Engineer: What makes this site hard to bind?

Analyst: It mixes chemistries at close quarters. Oily side chains lie beside acids, arginines and a histidine, so a binder needs greasy surface in some places and matched charge or hydrogen bonds in others. The target is a DUF1175 domain-containing protein from Bacteria, and the sequence may be only one domain of it.

Engineer: Here are the two chains, the second being a 78-residue minibinder.
Target: MLITMVAGQLSEAPGTQSEPSRALLRRIIGETAVAQLENVDPSWQPEQRDCAGLIRFAYRAAYKALAPEKVARGLWRDNRGRRVAFADAETLVTSNFTLLGRGPETLDQVESGDVIAFRHHALSASGPVFHLMLVLRADDPAHGDAHVIYHPGSPGAELRMGALRDLLKDAPHEWRPASDNPFFLGFFRYREWIHD
Starting binder: MIKLTKKTIKKAFDKLDGEDKKAAEKILDKVEKYLKDDPSIQKAIKKFKKSKKKKDSDKSKNLIYALEYLLNQYLARN

Structure prediction before any mutation:
């Protein structure tokens, strides 16, 4: 009994293993996502190979490597704040990520793991359609242009990757991450990386 | 393992067209500068720069951007 209580106290010591390096998490997320361009990992379930599924897969891989207890707990929160293992695109945006901004100044602030979100009022009876793109940027933001990687959403579609600034000028208007696009929700950061 | 390798570079170049080849050459100039001690990578870069084949694969374009990101990340760490 006493040894177990003392061991529990030592495991709470600062700087042990309770909080993984955010920079290393961002790196693993980006590298995991990019690796799917060459060979899709068989452990990425085929039915989850969509825009939100890429984000969940990359985040799960990073946390599994550095803090597997957070994967076991549930990486995501539902709309009531409960820990869950799965969150759809809407729940990711509304309950798990925090808006950084919609303006052009945000382009210089985004980092690997940040998400670009769009919301379209589809003709579907199930309501609006959310689209998510994953931001990638090298650890030195002063010297690296940001990229985007995303799954287009259709079954069997291949991942796409491009430069973030090219998306602003070359994408169809409804897919441009620009403040004058009413479908563009903004740039979002994982909520647990915003301070508490 | 995610890093710059001969395999990754070769996949990026196999099916490029004119504009994509030009973008790849800029990325390759960075790779050549920072990985100058790897003879197999240097040989692959020289062979690509001499190629005149036309190609239009979106998959090759995706791999070029992936290579650029991975190189930038490598440089940020070193």
């Amino acid at each position: 009994m006493l040894i177990t209580m003392v061991a529990g106290q030592l495991s709470e010591a600062p700087g042990t293993q309770s909080e993984p390096s955010r920079a290393l998490l961002r790196r693993i997320i980006g590298e995991t996502a990019v690796a799917q361009l060459e060979n899709v990992d068989p452990s990425w379930q085929p039915e989850q190979r969509d825009c939100a599924g890429l984000i969940r897969f990359a985040y799960r891989a990073a946390y599994k490597a550095l803090a597997p207890e957070k994967v076991a707990r549930g990486l995501w929160r539902d709309n009531r704040g409960r820990r869950v293992a799965f969150a759809d695109a809407e729940t990711l945006v509304t309950s798990n990520f925090t808006l950084l901004g919609r303006g052009p100044e945000t382009l210089d602030q985004v980092e690997s793991g940040d998400v670009i979100a769009f919301r379209h009022h589809a003709l579907s009876a199930s309501g609006p359609v959310f689209h998510l793109m994953l931001v990638l940027r090298a650890d030195d933001p002063a010297h690296g242009d940001a990229h985007v990687i995303y799954h287009p959403g259709s079954p069997g579609a291949e991942l796409r990757m491009g430069a973030l600034r090219d998306l602003l000028k070359d994408a169809p208007h409804e897919w441009r991450p620009a403040s004058d696009n009413p479908f563009f929700l903004g740039f979002f950061r994982y909520r647990e990386w915003i301070h508490d | 393992m995610i890093k710059l390798t001969k395999k990754t570079i070769k996949k990026a170049f196999d099916k490029l067209d004119g504009e994509d080849k030009k973008a790849a050459e800029k990325i390759l100039d960075k790779v050549e500068k920072y990985l100058k001690d790897d003879p197999s990578i240097q040989k692959a870069i020289k062979k690509f720069k001499k190629s005149k084949k036309k190609k239009d694969s979106d998959k090759s374009k995706n791999l070029i951007y992936a290579l650029e990101y991975l190189l930038n990340q490598y440089l940020a760490r070193n």

Analyst: Every structure here is computed, and the effect of each change is inferred from how a structure prediction model scores the interface; nothing is measured. The starting binder is the first template. Its helix 4 lies along the target, with Tyr69 against target Val34, Leu136 and Met161.

Engineer: Start with N62L. Asn62, on helix 4, packs on target Leu37 and its side chain hydrogen-bonds to the backbone of Leu159 and Met161. Can the N62L mutant out-bind the template?

Analyst: No, it is predicted to fall far short, so the template stays. The model settles on no reliable placement for Leu62. A likely reason is that leucine's side chain cannot replace asparagine's hydrogen bonds.

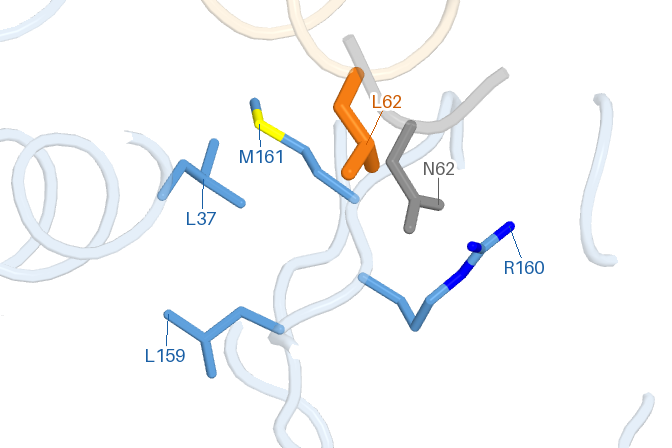
N62L with target Leu37, Leu159, Arg160 and Met161; the old side chain is gray, the new one orange and the target's residues blue. Dashes in these pictures mark polar contacts in a single prediction; some don't hold up in repeat predictions, and the text doesn't count them.

Engineer: Next, A76D. Ala76, also on helix 4, packs on target Asp139 and Asp140. Could this edit cost the binder some of its grip?

Analyst: Yes, the predicted grip loosens, and the template is kept. The new contacts can't be read with confidence, but a third acid beside two aspartates probably brings repulsion.

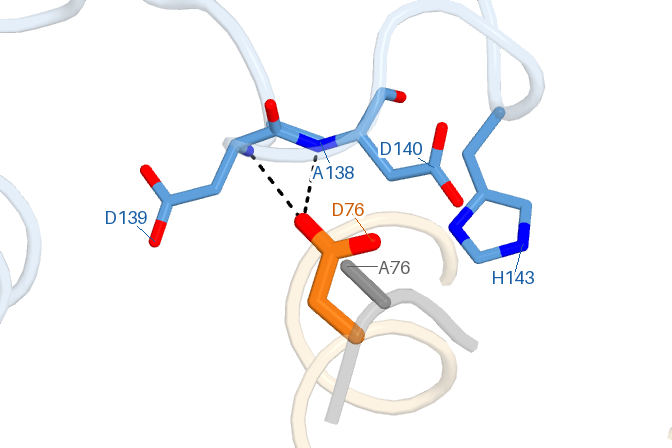
A76D with target Ala138, Asp139, Asp140 and His143.

Engineer: Now E68V. Glu68 on helix 4 packs on target His147 and hydrogen-bonds to it. Does the mutant bind less well than the template?

Analyst: Yes, less well by prediction, and the template stands. Val68 has no dependable modelled position. Its side chain can't hydrogen-bond, though whether that explains the loss is unclear from this edit alone.

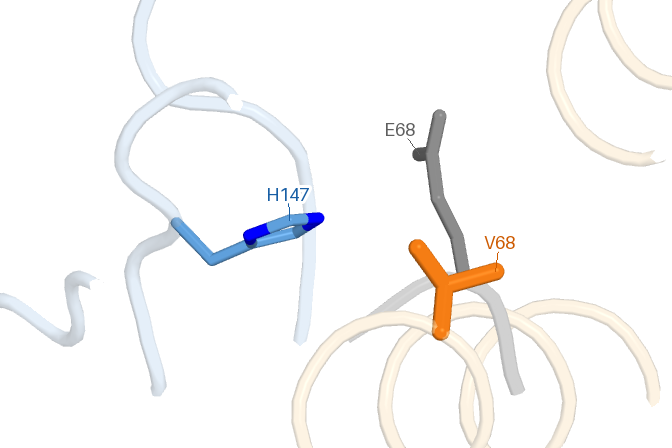
E68V beside target His147.

Engineer: Take K7H/N72Q. Lys7, on helix 1, has no lasting target contact. Asn72, on helix 4, only grazes target Ala138, Gly144, Asp145 and His147. Can the double mutant beat the template?

Analyst: No, it is expected to bind less well, so neither edit is carried forward. The model leaves both new side chains uncertain. With such slight contacts beforehand, nothing visible explains the drop or separates the two edits.

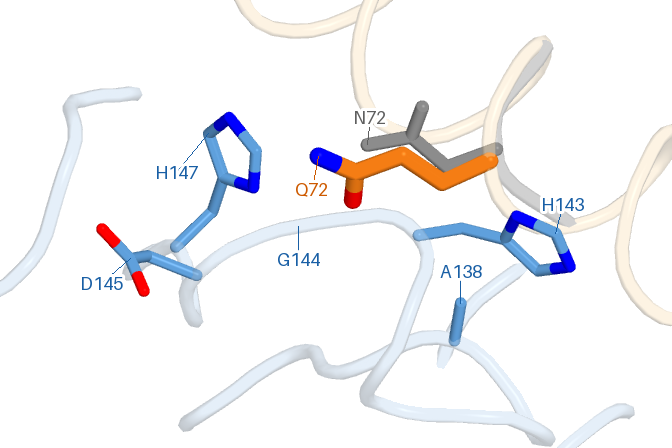
N72Q with target Ala138, His143, Gly144, Asp145 and His147.

Engineer: What about K7E/Y65N/N72F? Lys7 and Asn72 are as before. Tyr65, on helix 4, packs on target His147, Met161, Gly162 and Ala163 and hydrogen-bonds to Asp166. Could these edits weaken the hold?

Analyst: Yes, the hold is predicted to weaken, and the template remains. The new contacts are unresolved. Asparagine gives up tyrosine's aromatic surface, which may matter, but three edits arrive together and none can be blamed alone.

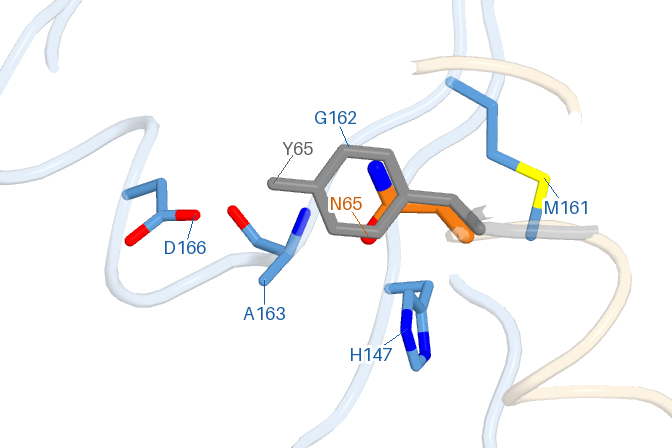
Y65N with target His147, Met161, Gly162, Ala163 and Asp166.

Engineer: And N62H/Y65D/N72Q, which replaces Asn62 and Tyr65, with their hydrogen bonds and packing, along with the lightly placed Asn72? Is this mutant a poorer binder than the template?

Analyst: Yes, poorer by prediction; the template doesn't change. Again the model commits to no arrangement for the new side chains. Asp65 would put a negative charge near target Asp166, a plausible problem, but the edits can't be separated.

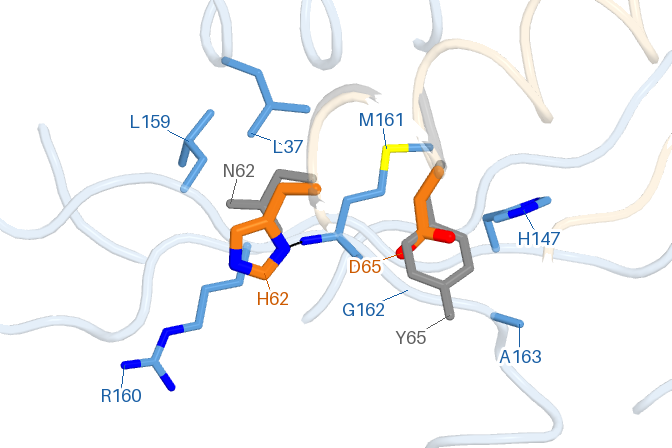
Y65D and N62H with target Leu37, His147, Leu159, Arg160, Met161, Gly162 and Ala163.

Engineer: Consider L63V/Y69S/R77I, all on helix 4. Leu63 just brushes target Glu38. Tyr69 packs on target Gly30, Val34, Leu136, Arg137 and Met161. Arg77 packs on target Arg27 despite the like charge. Can this mutant do better than the template?

Analyst: No, it is predicted to do far worse, and the template holds. No new contact is modelled reliably. Serine is much smaller than tyrosine and lacks its ring, so lost packing at 69 is a reasonable suspect, though not an isolated one.

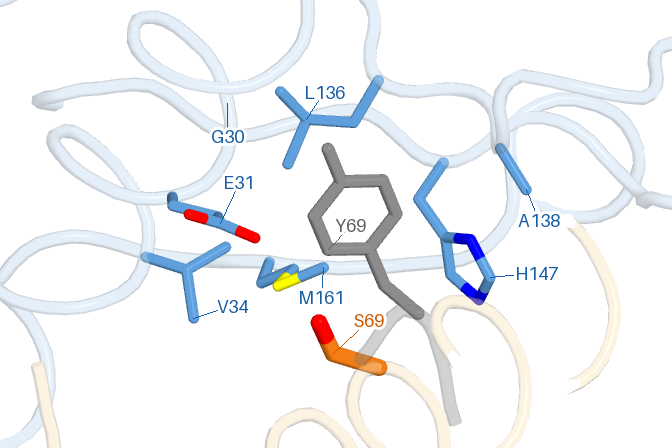
Y69S, laid onto the earlier design's pose, with target Gly30, Glu31, Val34, Leu136, Ala138, His147 and Met161.

Engineer: Now D58E/Y65N/A76S. Asp58, on helix 4, has no steady target contact; Tyr65 and Ala76 have the contacts already described. Could these edits cost the binder grip?

Analyst: No, the computed grip tightens, and this mutant becomes the template. The pose shifts. Glu58 forms a salt bridge with target Arg160. Asn65 still packs on His147, Met161 and Gly162, and its side chain hydrogen-bonds to the backbone of Met161 and Ala163. Ser76 keeps its neighbors and hydrogen-bonds to the backbone of Asp140. Matched charge and polarity probably help, but the credit is shared. Y65N also appeared in a losing group, so its effect depends on its company or is small.

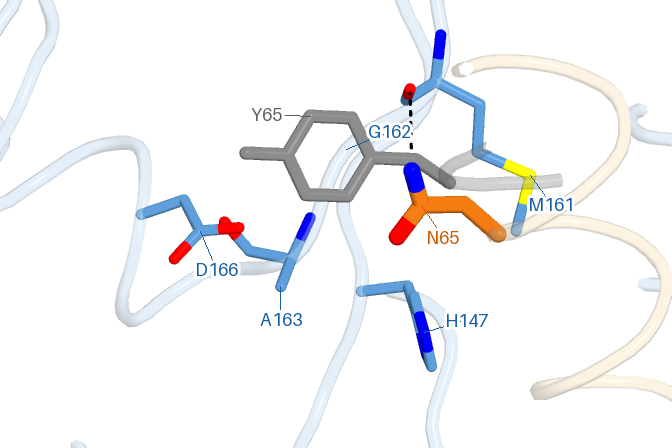
Y65N with target His147, Met161, Gly162, Ala163 and Asp166.

Engineer: On that template, A44I. Ala44 sits on helix 3, with no steady target contact. Does the mutant bind less well?

Analyst: No, it is predicted to bind far better, and it becomes the template. The pose shifts again: Ile44 packs on target Glu38, and nearby Lys47 gains a side-chain hydrogen bond to that residue's backbone. The larger side chain plausibly helps helix 3 meet the target, though these few contacts don't fully account for so large a gain.

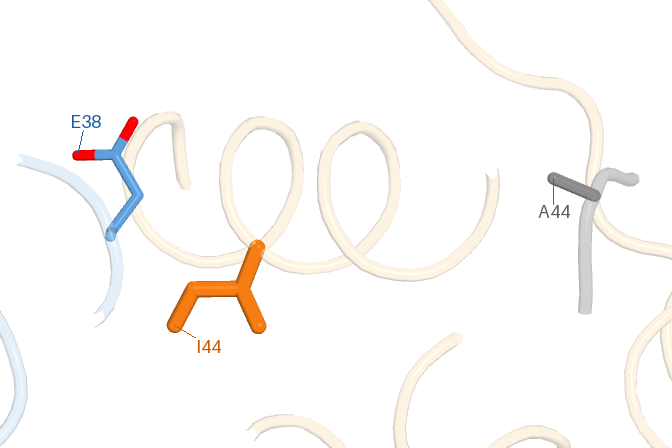
A44I beside target Glu38, with the old binder laid onto the new pose.

Engineer: L63F next. In this template Leu63, on helix 4, makes no steady target contact. Can phenylalanine there improve on the template?

Analyst: No, the mutant is predicted to be far weaker, so Leu63 stays. Phe63 finds no steady contact either. The pose moves, Ile44 and Lys47 lose their contacts with Glu38, and binder Asp56 comes near target Glu158, acid against acid. The bulkier ring may be what displaces the helices.

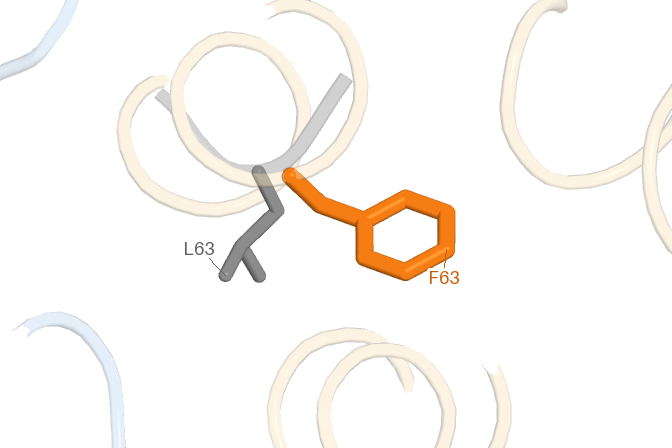
L63F, with no target residue close enough to be drawn.

Engineer: Back to position 68, with E68A. Glu68 still packs on and hydrogen-bonds to target His147. Could alanine loosen the grip?

Analyst: No, the predicted grip stays about the same, and with no gain the template keeps Glu68. Ala68 hardly reaches His147. The hydrogen bond therefore seems to add little here, and its loss alone is a poor explanation for the weaker valine mutant. The contacts leave that difference open.

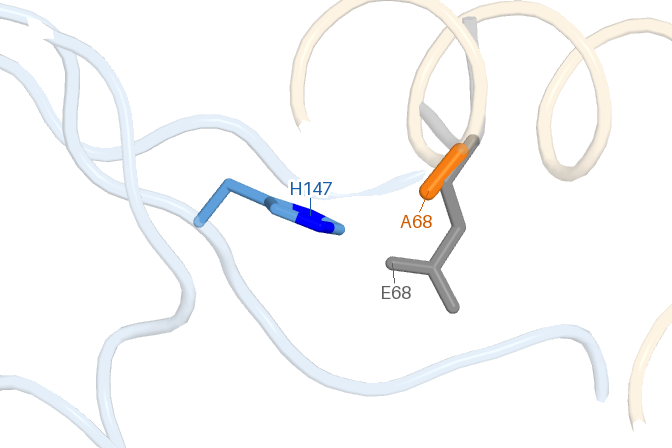
E68A beside target His147.

Engineer: Then K43R/N65Q/S76M. Lys43, on helix 3, packs on target Glu38. Asn65 packs on His147, Met161 and Gly162, while Ser76 packs on Asp139 and Asp140 and hydrogen-bonds to the latter's backbone. Is the mutant worse than the template?

Analyst: Yes, far worse by prediction; all three edits are dropped. Yet Arg43 gains a salt bridge with Glu38, Gln65 hydrogen-bonds to His147, and binder Arg77 pairs with target Glu31. Against that, the pose shifts, Met76 loses serine's hydrogen bond, Tyr69 leaves His147, and Asn72 loses its contacts with His143. Methionine's lack of a polar group to match serine's may contribute, but the edits aren't isolated.

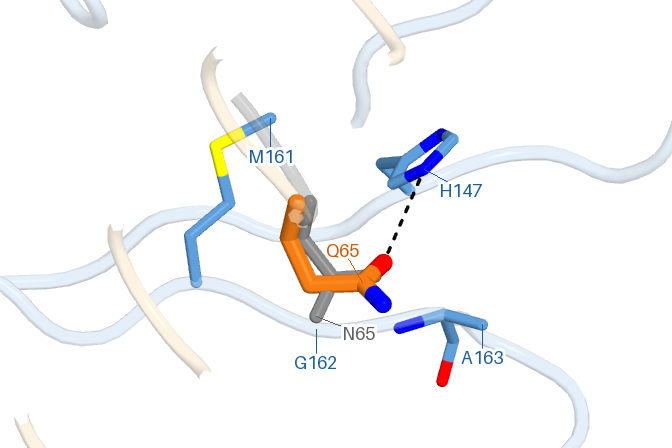
N65Q with target His147, Met161, Gly162 and Ala163.

Engineer: L70P is a single edit. Leu70, on helix 4, packs on target Val34. Can the proline mutant surpass the template?

Analyst: No, it is predicted to fall far behind, and Leu70 remains. Pro70 has no steady target contact and the pose shifts, although Lys47 gains a hydrogen bond to the backbone of target Leu37. Proline tends to disrupt helices, which probably outweighs that gain.

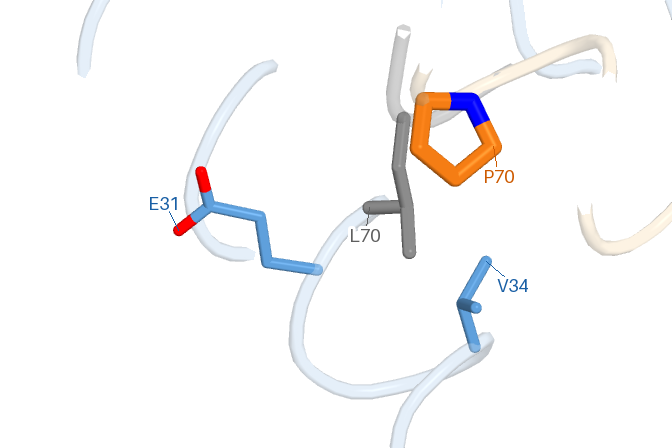
L70P with target Glu31 and Val34.

Engineer: Now I9L/N62D. Ile9, on helix 1, has no steady target contact. Asn62 packs on target Leu37 and Arg160 and hydrogen-bonds to the backbone of Leu159 and Met161. Could this pair reduce the grip?

Analyst: No, the grip is predicted to strengthen, and both edits enter the template. Leu9 packs on target His131, Tyr150, Pro152 and Trp175, and its backbone hydrogen-bonds to Tyr150. Asp62 keeps its packing and the bond to Met161's backbone, and adds a salt bridge with Arg160. Nearby, Thr8 hydrogen-bonds to Glu174 and Phe13 packs on Gly162. Opposite charge at 62 is a likely benefit, but the two edits share the credit.

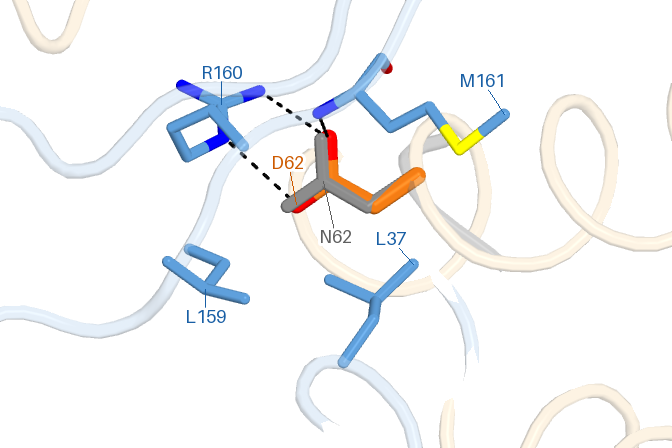
N62D with target Leu37, Leu159, Arg160 and Met161.

Engineer: Try L9F/D38F. Leu9 now has the packing and backbone bond just described; binder Asp38, in a loop, has no steady target contact. Does this mutant bind less well than the template?

Analyst: Yes, far less well by prediction, so the template is unchanged. Neither phenylalanine holds a steady contact. The pose shifts, and Ile2 and Leu4 lose their packing on target Glu174, His120 and Trp175. Phenylalanine's larger ring may not suit leucine's place, though D38F could also be responsible.

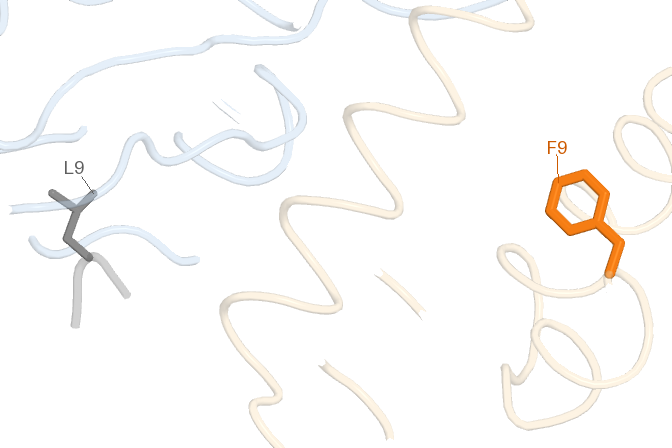
L9F, with the old binder laid onto the new pose and no target residue close enough to be drawn.

Engineer: And A12S/D38L/Y69D? Ala12, in a loop, lightly touches target Tyr150, Leu167, Asp170, Ala171 and Pro172. Asp38 is free of the target. Tyr69 packs on Gly30, Val34, Leu136, Arg137, His147 and Met161. Can this mutant overtake the template?

Analyst: No, it is predicted to trail far behind, and the template survives. The model gives no trustworthy contacts for the new residues. Swapping a large aromatic for a small, charged aspartate among Val34, Leu136 and Met161 is a likely cost, but the edits come as a set.

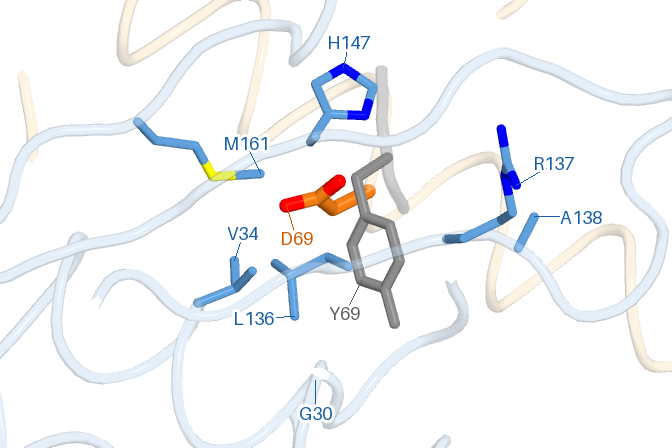
Y69D, laid onto the earlier design's pose, with target Gly30, Val34, Leu136, Arg137, Ala138, His147 and Met161.

Engineer: So which design stands at the end?

Analyst: The one carrying I9L/A44I/D58E/N62D/Y65N/A76S, predicted to bind far better than the starting binder.
Final binder: MIKLTKKTLKKAFDKLDGEDKKAAEKILDKVEKYLKDDPSIQKIIKKFKKSKKKKDSEKSKDLINALEYLLNQYLSRN

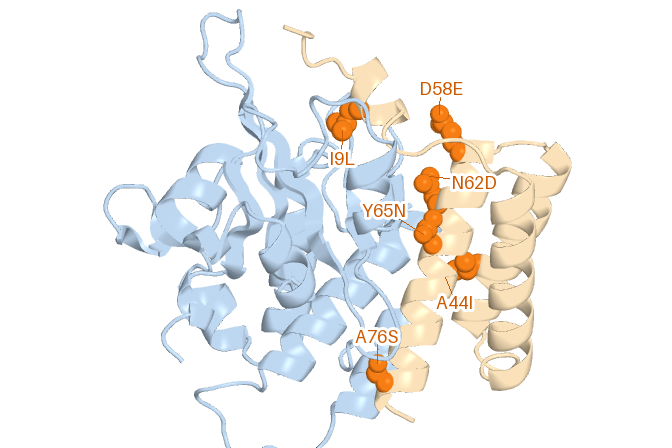
The whole final complex, with the target pale blue, the binder pale orange, and the side chains that differ from the start as orange spheres.

Engineer: What does this target want from a binder?

Analyst: The predictions favor a helix 4 that alternates its chemistry. Position 69 appears to want tyrosine's broad aromatic surface against Val34, Leu136 and Met161; serine and aspartate there appear only in losing groups. Position 70 favors leucine and rejects proline. Position 62 needs a polar side chain, and aspartate looks best placed near Arg160, where Glu58 also pairs; leucine fails there, and histidine sits in a losing group. Beside Asp139 and Asp140, position 76 favors small, polar serine over another acid, with methionine doubtful. Asparagine at 65 is workable in good company. At 68, glutamate and alanine come out alike, while valine is best avoided.

Away from helix 4, isoleucine at 44 is the clearest single gain, bringing helix 3 to Glu38. Leucine at 9 seems to suit the surface around Tyr150 and Trp175, though it was tested only alongside other edits. At 63, keep leucine: phenylalanine makes no contact of its own, yet is predicted to spoil the fit.